# Reshaping an antibody against a YbaB/EbfC family protein

The starting design is an antibody Fv modelled against a YbaB/EbfC family DNA-binding protein from Nocardiaceae. All structures and binding outcomes here come from computational prediction, not measurement.

Target: MTHARTTELDALVGRVQHRLDILRETHEQLDRIRFRVTSPDNLVTVVADGSGAMVELELAENLRSVSARRLSSTIATVAADAALAALDQREAILQSLQASLTDS

Starting design: VH: QVQLVQSGAEVKKPGSSVKVSCKASGGSFSRLATHWVRQAPGQGLEWMGIISLAYDIEYYNQRFKGRVTITADESTSTAYMELSSLRSEDTAVYYCARRRGGGGGLYFMAVWGQGTLVTVSS VL: DIVMTQTPLSLSVTPGQPASISCRSSQSLDNDYGQKYLHWYLQKPGQSPQLLIYEGWLRYSGVPDRFSGSGSGTDFTLKISRVEAEDVGVYYCMQILEYPFTFGQGTKLEIK

Backbone model:
Amino acid sequence: MTHARTTELDALVGRVQHRLDILRETHEQLDRIRFRVTSPDNLVTVVADGSGAMVELELAENLRSVSARRLSSTIATVAADAALAALDQREAILQSLQASLTDS
Amino acid sequence: QVQLVQSGAEVKKPGSSVKVSCKASGGSFSRLATHWVRQAPGQGLEWMGIISLAYDIEYYNQRFKGRVTITADESTSTAYMELSSLRSEDTAVYYCARRRGGGGGLYFMAVWGQGTLVTVSS
Amino acid sequence: DIVMTQTPLSLSVTPGQPASISCRSSQSLDNDYGQKYLHWYLQKPGQSPQLLIYEGWLRYSGVPDRFSGSGSGTDFTLKISRVEAEDVGVYYCMQILEYPFTFGQGTKLEIK
């Protein structure tokens, strides 16, 4: 292998290593997604992860004036909002990755 | 995609009321939050209030002291904002705004109507 | 009410040059998960506002990557790496932490 060919190979390996670092950092960023949504009445809070799964549910201490039907509806709505927001954040991060990989 | 179409411009006298409509096209958006924002000529944006049928809530900026009523009609996919006891300083463009279907939660104002000019003059 | 203060109120930029807009809130807009209850909007001349950046740093769908948001606590920044003619308009920050939601005064961006 000539000196010029060895230098070309070193440059290629460097570019591949840089792209692998970006992918690793992006993976860690995706794993850390936590999106917290609280209902407007402050009674229900849900935290969703990057898959949209609910990982926390918090309820206020004073629920005596709220019917079970209304509370159930609020929980379902807050959980859906949290999941969709976390998935939007996931998409934004993936789009940023795509842009980084196309830059040299 | 989703579009918000507002009612046409209005000219009103002081002391009267105005009711601006905001009809959304496409999808099952009628339960999602609708915000109202106004902008006086040459001025910044001012948040007026929100309605959400999904959360069964209405909240009004206290600056309007009960002069604002926001309603929604799920069957026609239309939200309404009514401002009473109009004054000359209520002359502004009034916008409705909401999230794009699916994402973003209660307070995302991603889709905006074209605006409705309300002119209050004697 | 949370007061939002933008600086500068007016900005004149040569095409291709960077621009930076600051937004300060009267109280922290962070939560324990690092979410920032702050959005950035652009209102182009004669148009309705459009969402650029949500949650302090996330680019909304279709927004060019020359726009970026940063900051935490009470201090937030919108940056445009290379200003283009289509970027002309008024930029607003908005807090969504508590009712009533409030906007900054706006920053008018013009091309030199």

Numbering is sequential along each chain. Binder residues are marked VH or VL, and unmarked residues belong to the target.

In CDR-H2, VH Y55 lies between a target loop (S39, P40) and helix (T77, V78), hydrogen bonding to D81, while VH D56 pairs with R70. CDR-L1 covers the strand around F35 and R36, and CDR-L2 meets the helix near Q89.

## Round 1: VL E55A/R59Q

In CDR-L2, VL E55 rests against F35, and VL R59 grazes A92 and S96. Should this pair of mutations take priority when choosing binders to make?

Result: There is no particular reason, as predicted binding is about the same. The start remains the current lead. The alanine leaves F35 and the glutamine only brushes A92. Elsewhere, packing on R36 is lost, but VH Y107 reaches F35 and VL Y37 bonds to the R36 backbone, which may compensate.

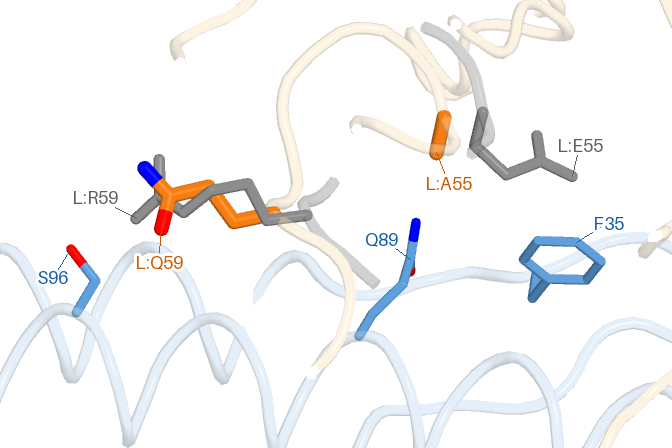
VL E55A/R59Q near F35, Q89 and S96, with old side chains gray, new ones orange and target residues blue. Only one of the repeated predictions is pictured each time, with dashes for its possible hydrogen bonds; the text counts only contacts that most of the models share.

## Round 2: VH G103Y/L106M and VL Y99W

In CDR-H3, VH G103 skims L84 and VH L106 sits against P40, which VL Y99 of CDR-L3 lightly touches. How does this variant compare with the current lead in affinity?

Result: It matches the lead closely in prediction and is not kept. The new tyrosine lies on T77 and A80, while the methionine and tryptophan both meet P40. Extra contact alone apparently brings no advantage.

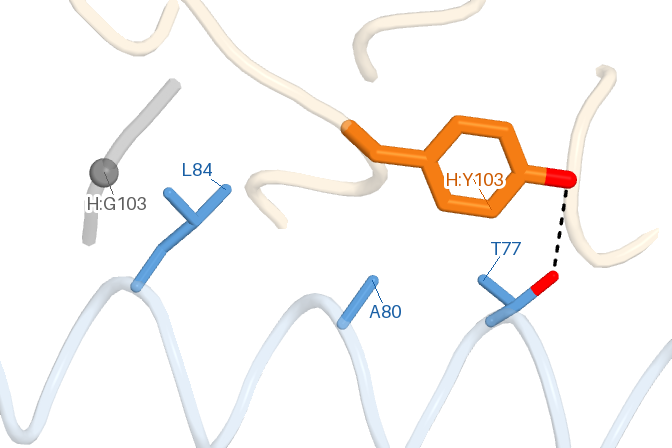
VH G103Y with T77, A80 and L84, the old binder overlaid on the new pose.

## Round 3: VH I57Y

VH I57 in CDR-H2 leans on P40. Is the effect of tyrosine on affinity positive, negative or null?

Result: Positive, by prediction, and the variant becomes the current lead. The contact is still with P40, but a flat aromatic ring probably fits against proline better than branched isoleucine does.

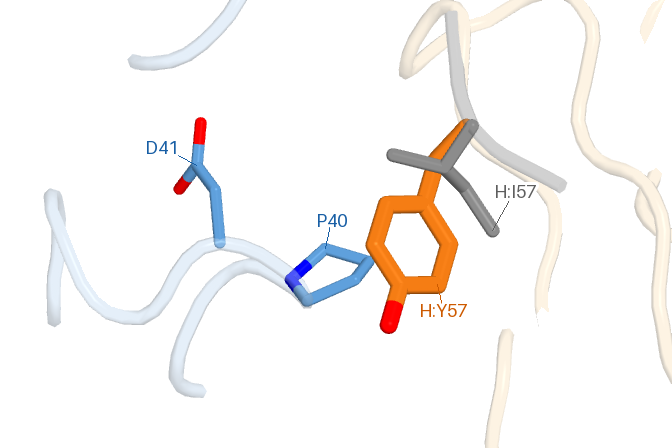
VH I57Y beside P40 and D41.

## Round 4: VH G103M/F108Y and VL Q35F

In CDR-H3, VH G103 grazes D81 and L84, and VH F108 grazes D88. VL Q35 in CDR-L1 contacts F35 and R36, hydrogen bonding to the latter's backbone. How do these mutations change affinity?

Result: They are predicted to lower it sharply and are dropped. No reliable pose emerges, so the new contacts are unknown. Phenylalanine's side chain cannot make glutamine's hydrogen bond, which is one possible cause.

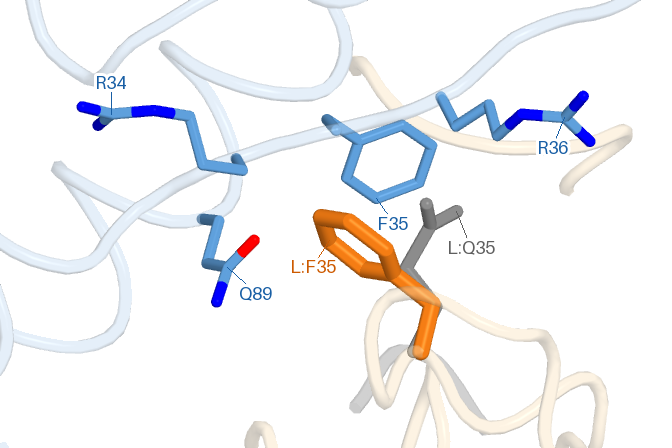
VL Q35F with target R34, F35, R36 and Q89, the variant overlaid on the earlier pose.

## Round 5: VH Y107R and VL G34N/Q35N

VH Y107 in CDR-H3 lies on V37 and bonds to the T38 backbone. VL G34 has no stable contact, while VL Q35 holds F35 and R36. How do these mutations alter recognition of the target?

Result: Predicted recognition improves, and all three carry forward. VL N35 bonds to the backbones of both R34 and R36, and VL Y37 also engages the strand. The arginine only brushes the target, and VL N34 stays free. The shorter amide may suit this backbone better, though its effect is not isolated.

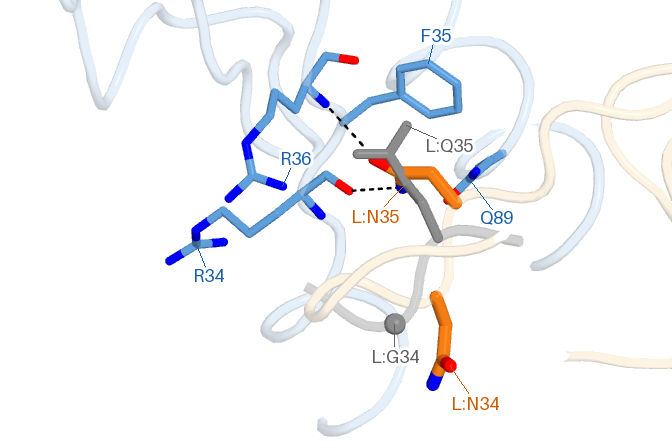
VL G34N/Q35N near target R34, F35, R36 and Q89.

## Round 6: VH G103K and VL D30T

VH G103 lightly touches A80, D81 and L84, and VL D30 in CDR-L1 has no lasting contact. Does this variant deserve priority for making?

Result: Yes, predicted binding rises, and it becomes the current lead. The lysine merely grazes L84 and the threonine stays unengaged. Other contacts rearrange, with VH R99 gaining a salt bridge to D81 and VH L106 leaving P40. A more positive binder may suit the acidic helix face bearing D81 and D88.

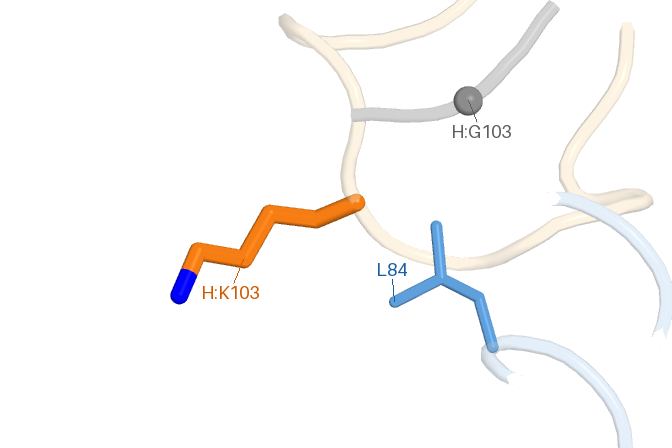
VH G103K beside L84, the old binder overlaid on the new pose.

## Round 7: VH Y57F/R107Y

VH Y57 covers P40 and D41, and VH R107 now forms a salt bridge with D88. How does this variant's affinity compare with the current lead's?

Result: It outperforms the lead in prediction and replaces it. Phenylalanine keeps both loop contacts, so the hydroxyl seems dispensable. The restored VH Y107 only skims T38 and P40, while the VH G104 backbone picks up a hydrogen bond to D88, perhaps offsetting the lost salt bridge.

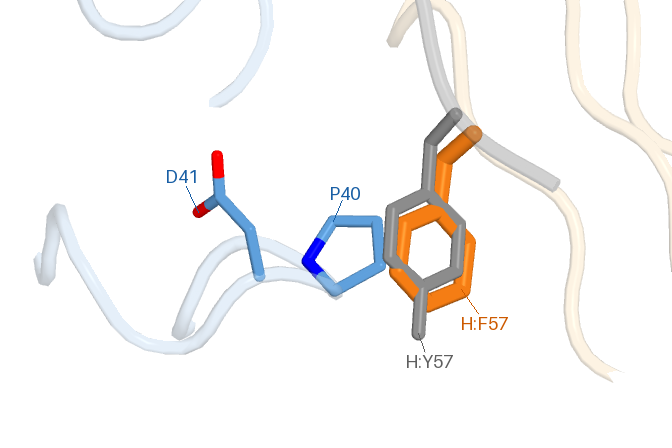
VH Y57F beside P40 and D41.

## Round 8: VH Y107L and VL Y54N

VH Y107 skims T38 and P40, while the framework residue VL Y54 lies against D88 and hydrogen bonds to it. Is the effect on affinity positive, negative or null?

Result: Strongly negative in prediction, so the lead stands. The leucine brushes F35 and V37, the asparagine hardly reaches D88, and VH R99 switches its salt bridge from D81 to D88. Asparagine is probably too short to replace tyrosine here, though either mutation could contribute.

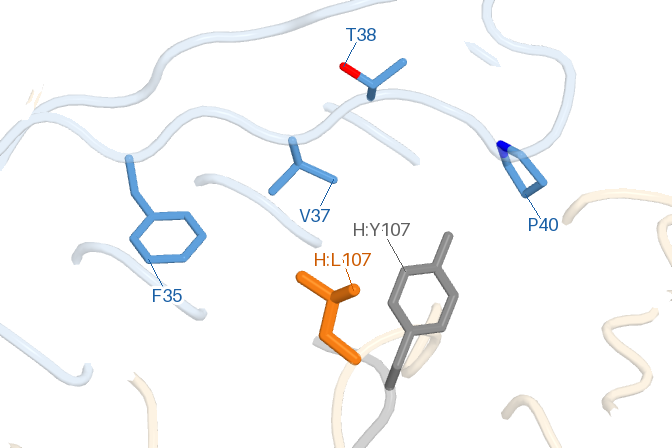
VH Y107L with F35, V37, T38 and P40.

## Round 9: VH G102E and VL L58V

VH G102 in CDR-H3 grazes L84, and VL L58 in CDR-L2 rests on D88 and Q89. What do these mutations do to affinity?

Result: They lower predicted affinity and are not kept. The valine contacts A92 instead, and the glutamate still only grazes L84. Losing leucine's reach or adding negative charge near an acidic helix may outweigh a contact gained between VL W57 and I93.

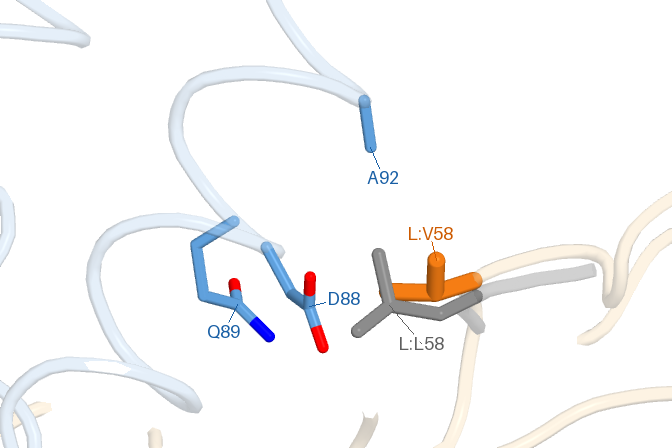
VL L58V with D88, Q89 and A92.

## Round 10: VH D56E/R99Y and VL Y33N

VH D56 and VH R99 form salt bridges with R70 and D81, respectively. VL Y33 in CDR-L1 nestles against R34, R36 and V47 and hydrogen bonds to target E56. How does recognition change?

Result: Predicted recognition worsens greatly, and the lead stays. The pose shifts: the glutamate pairs with R69, the asparagine bonds to E58, and the new tyrosine finds no steady partner. Disturbing three anchors together probably unseats the binder.

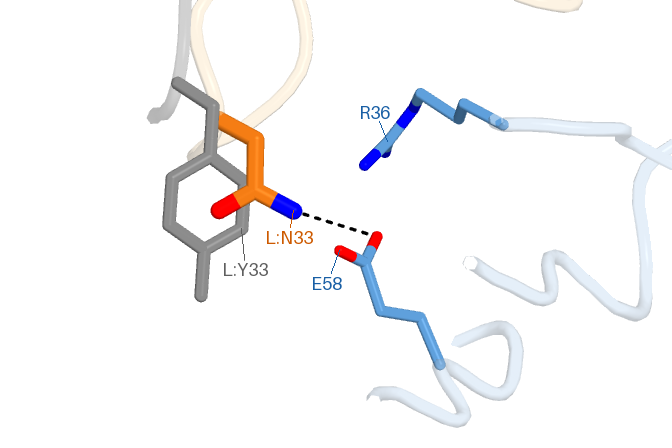
VL Y33N with R36 and E58, the old binder overlaid on the new pose.

## Round 11: VH Y55F/G104D/Y107P

VH Y55 spans loop and helix and bonds to D81, the VH G104 backbone bonds to D88, and VH Y107 brushes T38 and P40. Should this combination be prioritized?

Result: No, predicted binding falls steeply, and it is set aside. Phenylalanine keeps the packing but loses the D81 bond, and neither aspartate nor proline holds a contact. The missing hydroxyl, repulsion from D88 or a distorted CDR-H3 could each be responsible.

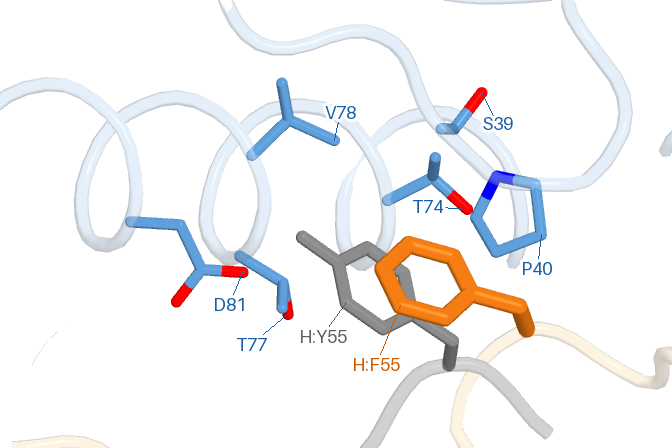
VH Y55F among S39, P40, T74, T77, V78 and D81.

## Round 12: VH Y55E/R99N

VH Y55 and VH R99 both engage D81, by hydrogen bond and salt bridge. How does this variant compare with the current lead in affinity?

Result: It falls short in prediction and is dropped. The glutamate lies against P40, D41 and T74, while the asparagine makes no stable contact. Losing both links to D81 is a likely cause.

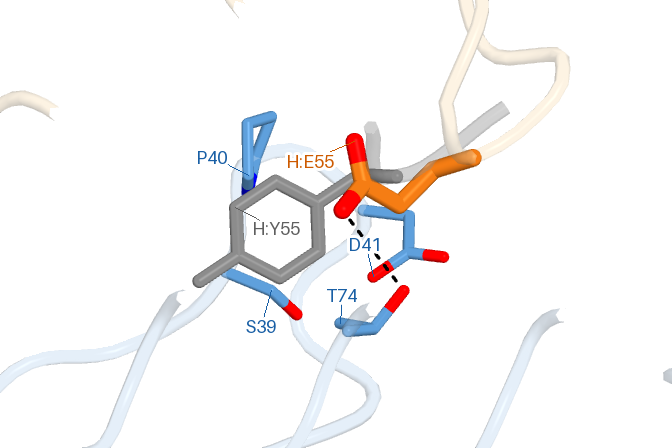
VH Y55E with S39, P40, D41 and T74, the old binder overlaid on the new pose.

## Round 13: VH F57V and VL N35V

VH F57 covers P40 and D41, while VL N35 touches F35 and bonds to the backbone on either side. Is the effect of two valines on affinity positive, negative or null?

Result: The predicted effect is strongly negative, and the lead is retained. There is no dependable pose to explain it, but valine offers neither a ring for the proline nor an amide for the backbone, so both sites may suffer.

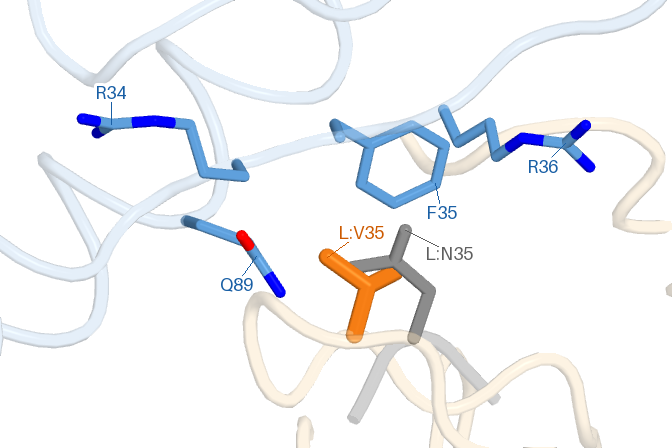
VL N35V near target R34, F35, R36 and Q89.

## Round 14: VH Y55V/Y107F

VH Y55 contacts S39, P40, T74, T77, V78 and D81, whereas VH Y107 only grazes T38 and P40. How does this pair change affinity?

Result: It is predicted to lower it greatly and is not kept. Valine loses S39, V78 and the D81 bond, and phenylalanine has no steady contact. Despite small gains elsewhere, valine probably underfills the space between loop and helix.

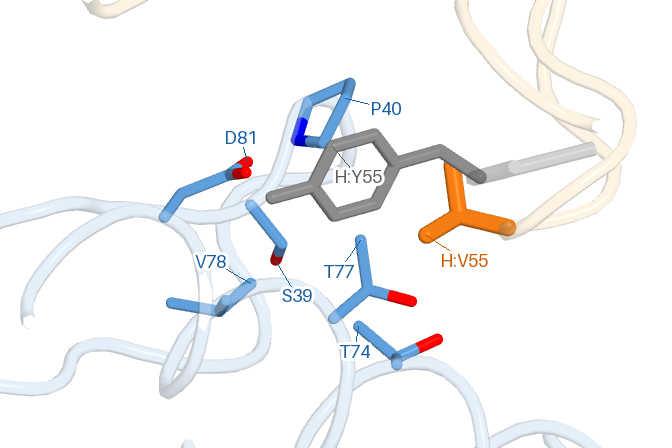
VH Y55V among S39, P40, T74, T77, V78 and D81.

## Round 15: VH G104V and VL L58N

VH G104 bonds to D88 through its backbone, and VL L58 lies on D88 and Q89. How do these mutations alter recognition?

Result: Modelled recognition becomes far worse, and the lead holds. The valine meets L84 but loses the D88 bond, while the asparagine only brushes Q89 and A92. Holding D88 may depend on glycine's flexibility, leucine's nonpolar bulk, or both.

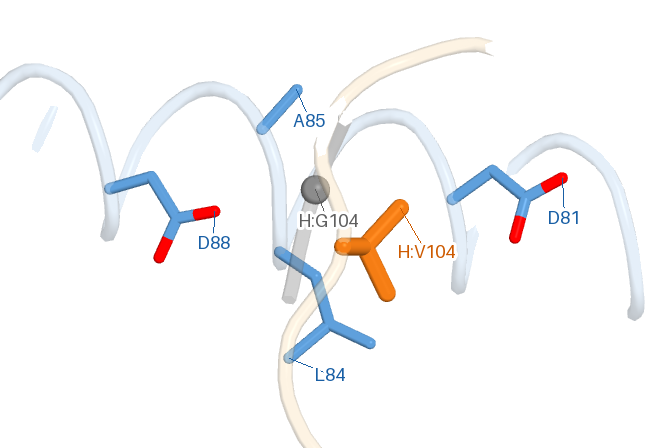
VH G104V with D81, L84, A85 and D88.

## The resulting design: VH I57F/G103K and VL D30T/G34N/Q35N

The best design is the lead from round 7, which builds on rounds 3, 5 and 6. Its predicted binding is far better than the start's, and its interface is modelled with confidence.

Final design: VH: QVQLVQSGAEVKKPGSSVKVSCKASGGSFSRLATHWVRQAPGQGLEWMGIISLAYDFEYYNQRFKGRVTITADESTSTAYMELSSLRSEDTAVYYCARRRGGKGGLYFMAVWGQGTLVTVSS VL: DIVMTQTPLSLSVTPGQPASISCRSSQSLTNDYNNKYLHWYLQKPGQSPQLLIYEGWLRYSGVPDRFSGSGSGTDFTLKISRVEAEDVGVYYCMQILEYPFTFGQGTKLEIK

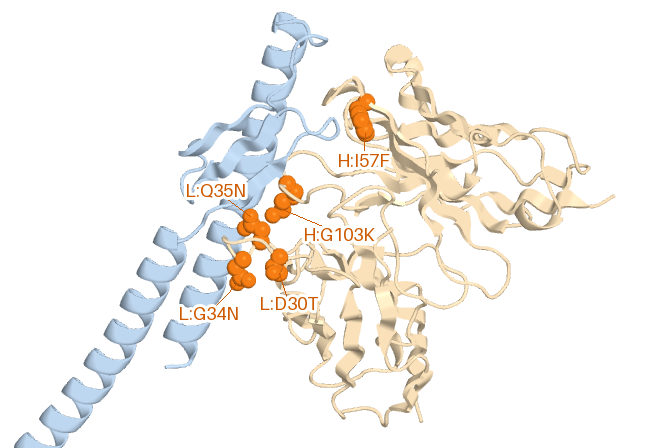
The final complex, with the target pale blue, the binder pale orange and side chains that differ from the start as orange spheres.

## What does this target want from a binder?

At the P40 loop, the predictions favor an aromatic ring at VH 57, the only preference tested by a lone mutation. The others are inferred from combined changes.

Along the helix, they favor tyrosine at VH 55 and arginine at VH 99 to engage D81, with aspartate at VH 56 facing R70. Around D88, they favor glycine at VH 104, tyrosine at VL 54 and leucine at VL 58. Along the strand, they favor tyrosine at VL 33 for packing and a short amide at VL 35 for backbone hydrogen bonds.

The predictions argue against shrinking the aromatic anchors, making VL 35 nonpolar, or placing acidic side chains in CDR-H3 near the acidic helix.